# Substitutions in a minibinder for a PAS fold protein

The starting design is a 76-residue minibinder set against a PAS fold-containing protein from Hymenobacteraceae.

Target: MITVSDNQFYELAYDPQKNRIYMRINNYWKSPDVVPNYLNDWNKVISLAAPGFTLLADFRNMITHPASVKELHEAVANKLFESRISYVAEVSPTDRIAVLQVSGVWKQIGKGSIKVADVVLGENILDQLTEAKA

Starting design: SNLTEEELNRIRYLVRLYFHYDEDGNYRVVLAEYFRKGELVESKTFGSTEGAVEVVLDINSSELKELKEIIEEFHQ

Residues belong to the binder unless marked as the target's. Loop residues Y21 and Y27 meet the target's loops, hydrogen-bonding to target T64 and D95 respectively. From the strands, L17, V53, V55 and L57 touch target I97, Y28, T64 and Q101, in that order. Helix 2 lays E63, L67, I70, E73 and F74 along target R96, I97 and L100.

Nothing here is measured in a lab: every structure and outcome is a computed prediction.

## Round 1

What does E73I do to binding?

Result: Negative, as predicted. E73 forms a salt bridge with target R96, which isoleucine cannot do, and the variant has no reliable modelled placement. The charge pair probably helps anchor helix 2.

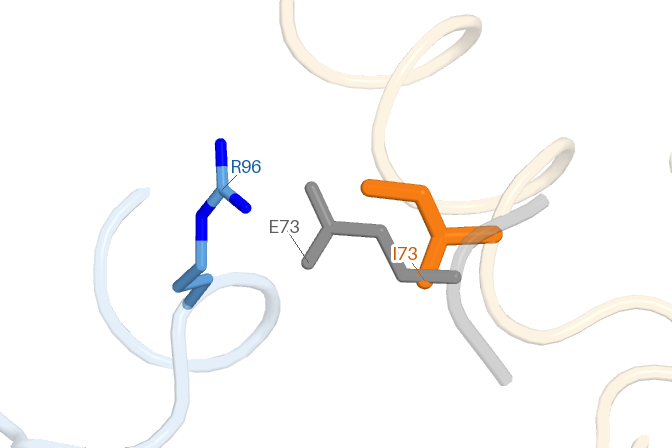
E73I beside target R96, with the old side chain gray, the new one orange and the target blue. In every panel, a dashed line is a polar contact in that particular model; some don't hold up in repeat predictions, and the text doesn't count them.

## Round 2

On a budget that covers only improvements, does L14K+F74Q qualify?

Result: It does; predicted binding rises sharply, making this the working design. Position 14, on strand 1, has no lasting target contact before or after. Position 74 gives up its contact with target I97, while Y27 gains a hydrogen bond to target T64. Polar side chains may suit these sites better, but neither substitution can be credited alone.

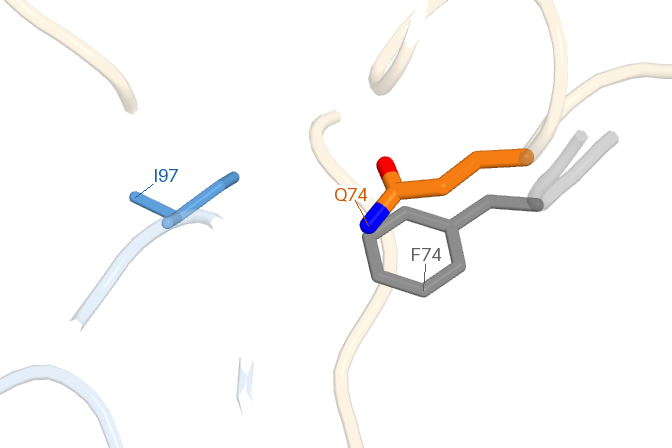
F74Q beside target I97.

## Round 3

After E63R, how does the binder compare with the working design?

Result: It is predicted to bind far worse. E63 rests against target L100, whereas the arginine variant cannot be placed with confidence. A positive charge may be unwelcome near a target helix carrying R96 and K107.

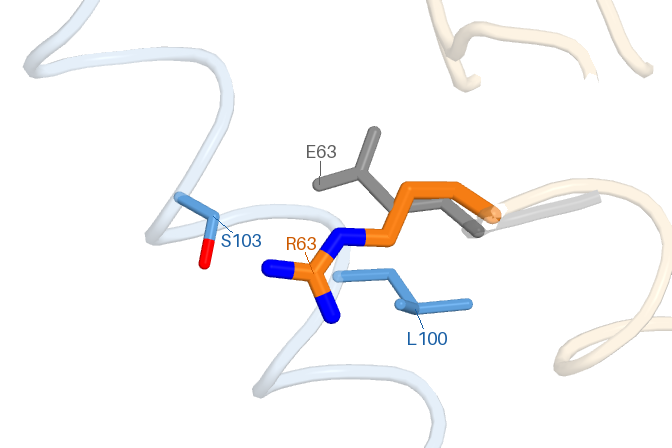
E63R with target L100 and S103.

## Round 4

What is the effect of E42K?

Result: Positive in the prediction, so K42 is carried forward. This strand 3 position holds no steady contact with either side chain. Elsewhere, L57 reaches target I97 and E63 hydrogen-bonds to target S103, while target T64 loses its hydrogen bond with Y27 and its contact with V55. The benefit appears indirect.

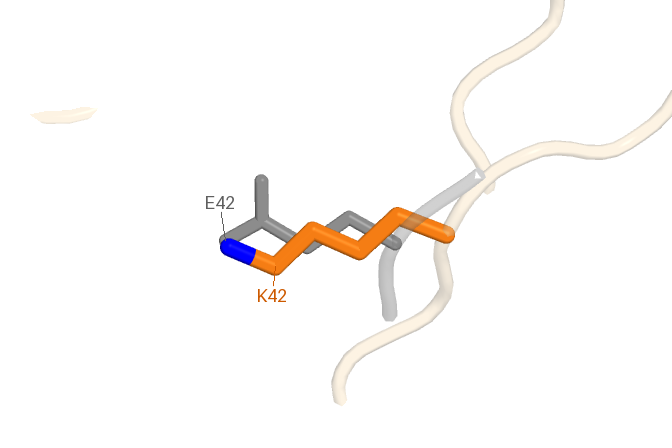
E42K, with no target residue near enough to draw.

## Round 5

If only gains are worth paying for, does E66D make the cut?

Result: No; predicted binding drops steeply. E66, on helix 2, grazes target R96 and L100, and the shorter aspartate keeps no steady contact. V55 regains target T64, but Y27 leaves it and E63 loses its bond to target S103. With charge unchanged, reach or aspartate's poorer fit in helices may matter.

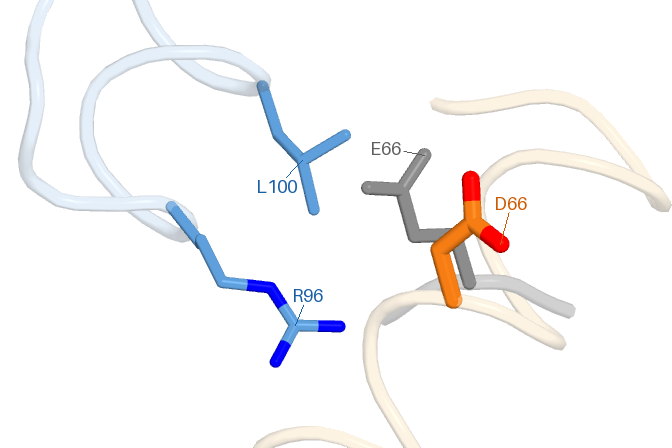
E66D with target R96 and L100.

## Round 6

How does Y21M measure up to the working design?

Result: Its modelled binding is much weaker. Methionine still lies against target Y28 and I63, but lacks tyrosine's hydrogen bond to the target T64 backbone, a likely cause. V53 picks up target Y28, and L57 slips off target I97.

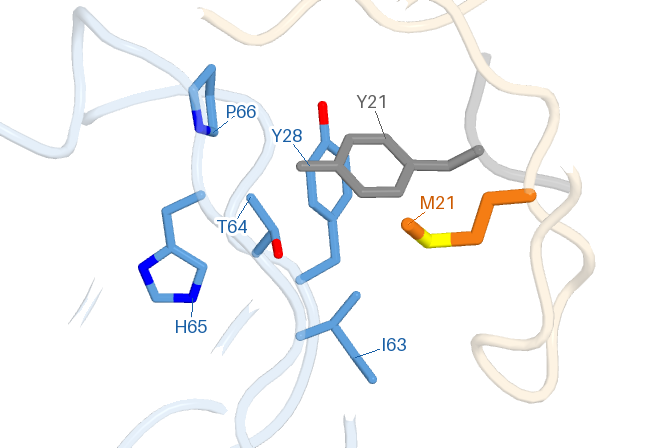
Y21M among target Y28, I63, T64, H65 and P66.

## Round 7

What is the verdict on R16K?

Result: Positive for predicted binding, and K16 joins the working design. The substitution preserves the charge on strand 1, and neither residue steadily touches the target. The contacts do not explain the gain.

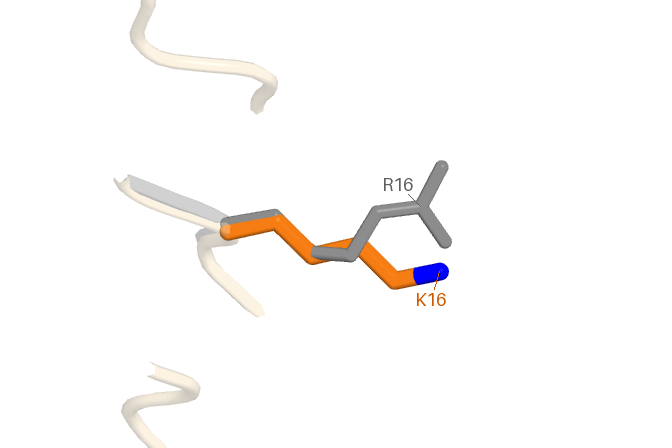
R16K, with no target residue within drawing range.

## Round 8

Does V55L earn a place on a shortlist of improvements?

Result: It doesn't; computed binding falls a long way. On strand 4, valine skims target T64 through A67 and Q101, while leucine presses on target Q101. V53 gains target P66 and L57 gains target L100, but Y21, E54 and V56 lose target I63, A67 and K70 respectively. The extra bulk may nudge the strand out of position.

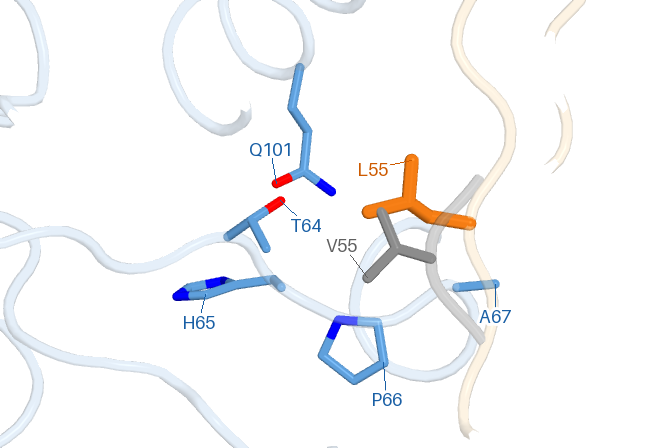
V55L with target T64, H65, P66, A67 and Q101.

## Round 9

With I70E, where does the binder stand against the working design?

Result: Far behind in predicted binding. Glutamate keeps this helix position's contacts with target R96 and I97 and adds a salt bridge to that arginine. E63 also pairs with target K107, and Y27 and V55 gain interactions with target T64. However, Y21, E54 and V56 lose the same contacts as in round 8. New charge pairs apparently cannot replace isoleucine's compact hydrophobic fit.

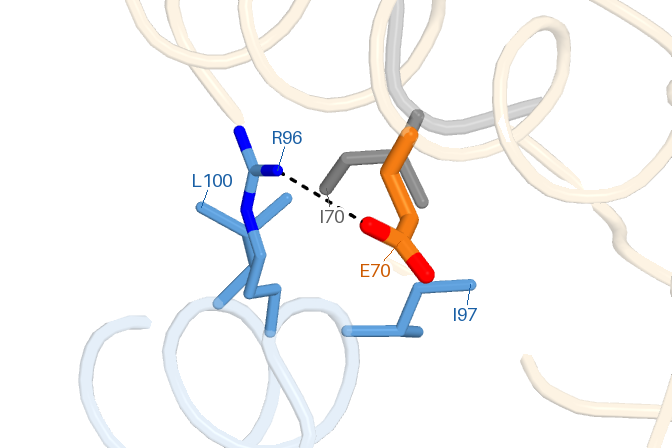
I70E with target R96, I97 and L100.

## Round 10

Put briefly, what does I70W do to binding?

Result: The predicted effect is strongly negative. Tryptophan also contacts target R96 and I97, and L57 and I59 gain target L100. Yet V56 loses target K70, L67 loses target I97, and E63 loses its bond to target S103. Together with I70E, this suggests that size and shape matter alongside hydrophobicity.

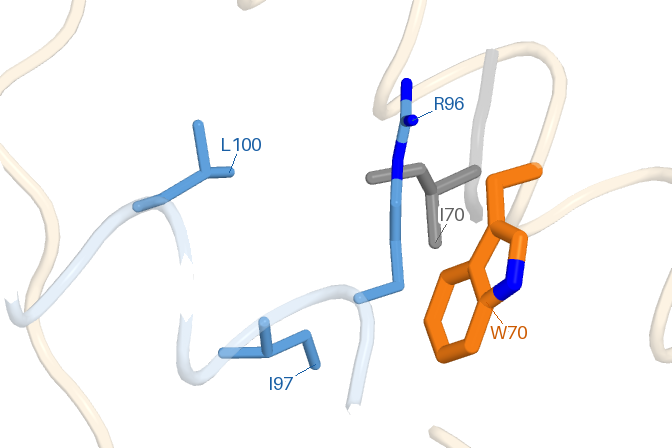
I70W with target R96, I97 and L100.

## Round 11

Would a budget reserved for stronger binders cover L57Q+E66Q?

Result: No; expected binding is much lower. L57 sits against target I97 and Q101, and E66 brushes target R96, but the variant has no dependable binding pose. Making the leucine site polar is a plausible cost, though the two effects cannot be separated.

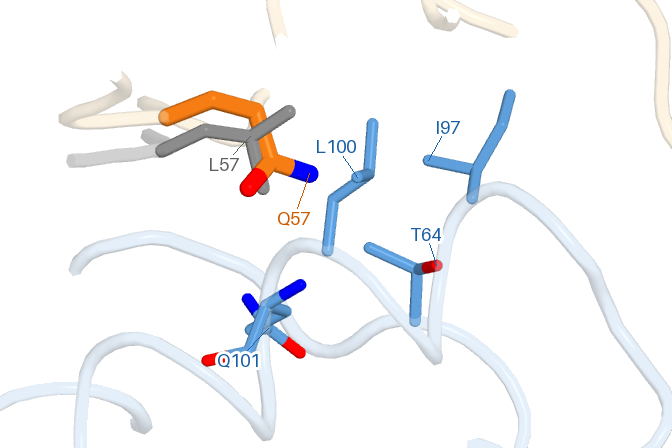
L57Q with target T64, I97, L100 and Q101.

## Round 12

Following Y21W+L57D, how does the binder compare with the working design?

Result: It is predicted to bind far worse, and its placement is uncertain. Y21 fits against target Y28, I63 and P66 while bonding to the target T64 backbone. Tryptophan is bulkier and has no hydroxyl, and aspartate puts a charge where L57 meets hydrophobic target I97. Either could be responsible.

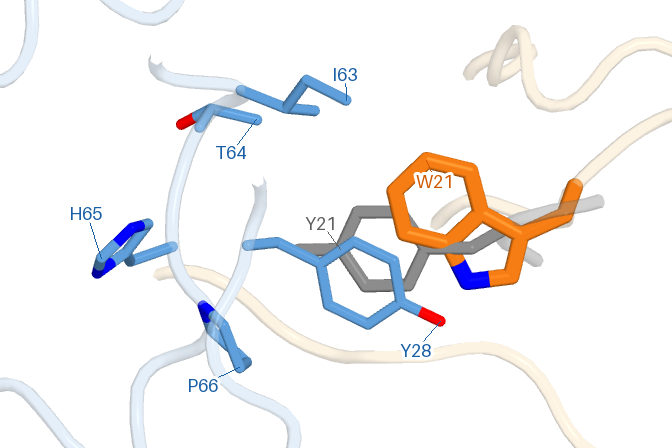
Y21W laid onto the earlier design's pose, with target Y28, I63, T64, H65 and P66.

## Round 13

In short, what is the effect of E63V+E73D?

Result: Strongly negative, by prediction. E63 touches target L100 and hydrogen-bonds to target S103, and E73 pairs with target R96; the variant yields no trustworthy complex. Valine cannot make that hydrogen bond and aspartate has less reach, but their shares of the loss are unknown.

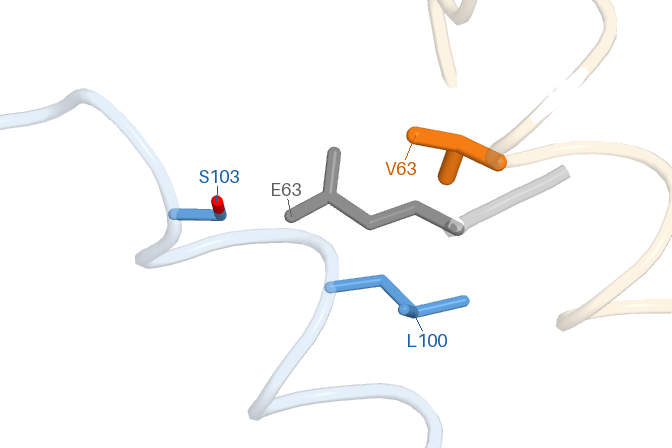
E63V with target L100 and S103.

## Round 14

If only improvements are funded, does F19V qualify?

Result: It doesn't; predicted binding is about flat, so F19 stays. Valine loses the phenylalanine's contact from strand 1 to target T64, and Y21 loses target I63. New contacts of V55 with target T64 and V53 with target P66 may compensate.

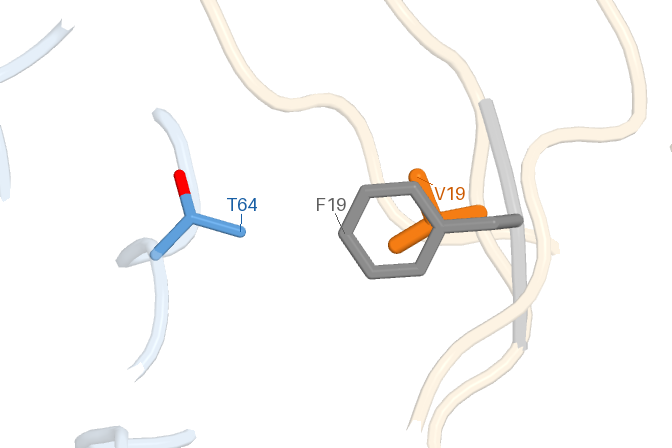
F19V beside target T64.

## Round 15

How does I59Y+E63N fare against the working design?

Result: Much worse in modelled binding. I59, on strand 4, only grazes target L100, while E63 engages target L100 and S103. The variant finds no convincing placement. Added bulk at 59, lost charge at 63, or both could account for that.

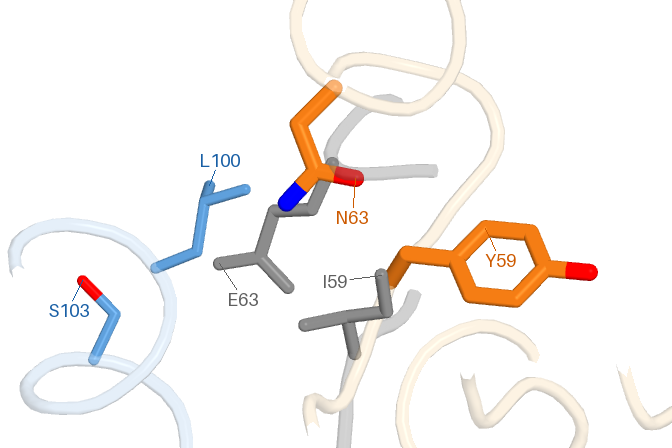
I59Y+E63N with target L100 and S103.

## Round 16

What is the short verdict on V53A?

Result: Sharply negative for predicted binding. Valine and alanine alike make only glancing contact with target P66. Further along strand 4, E54 and V56 lose target A67 and K70, and L57 trades target I97 for target L100. Valine favors strand structure and may help hold this edge in place.

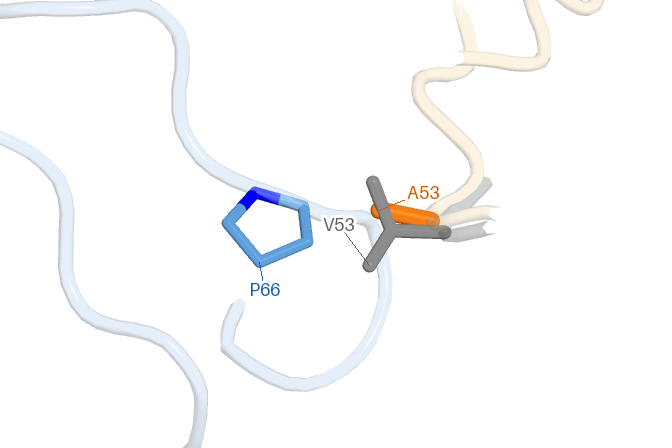
V53A beside target P66.

## What this target wants from a binder

The best design of the series carries L14K+R16K+E42K+F74Q. It has a confidently modelled interface and is predicted to bind far better than the start.

Final design: SNLTEEELNRIRYKVKLYFHYDEDGNYRVVLAEYFRKGELVKSKTFGSTEGAVEVVLDINSSELKELKEIIEEQHQ

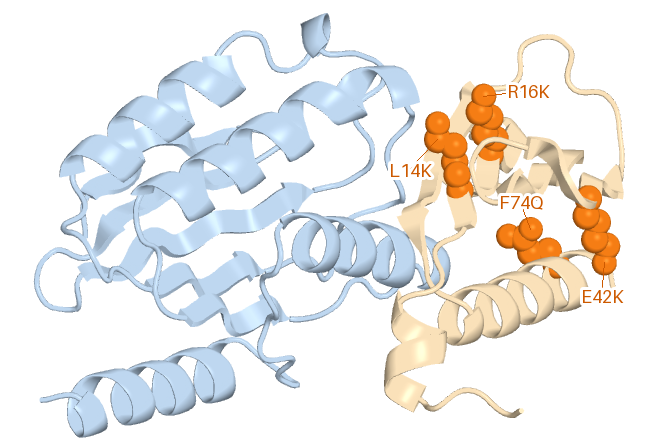
The final complex, target pale blue and binder pale orange, with side chains that differ from the start as orange spheres.

Around target I97 and L100, the predictions favor aliphatic side chains: L17, L57, L67 and I70, of which only I70 is varied alone. Glutamates border this patch, with E63 bonding to target S103, E73 pairing with target R96, and E66 preferred over aspartate.

At the target's loops, the favored design uses tyrosines that both pack and hydrogen-bond: Y21 to the target T64 backbone and Y27, never varied, to target D95. On strand 4, E54 makes a backbone hydrogen bond with target A67 and V56 meets target K70, an arrangement that valines at 53 and 55 seem to support. Position 19 tolerates valine.

The retained substitutions all put lysine or glutamine at sites with no steady target contact in the variant. The predictions favor such changes and weigh against resizing the valines at 53 and 55, placing charge or a large ring at 70, removing tyrosine from 21, or replacing the glutamates at 63, 66 and 73.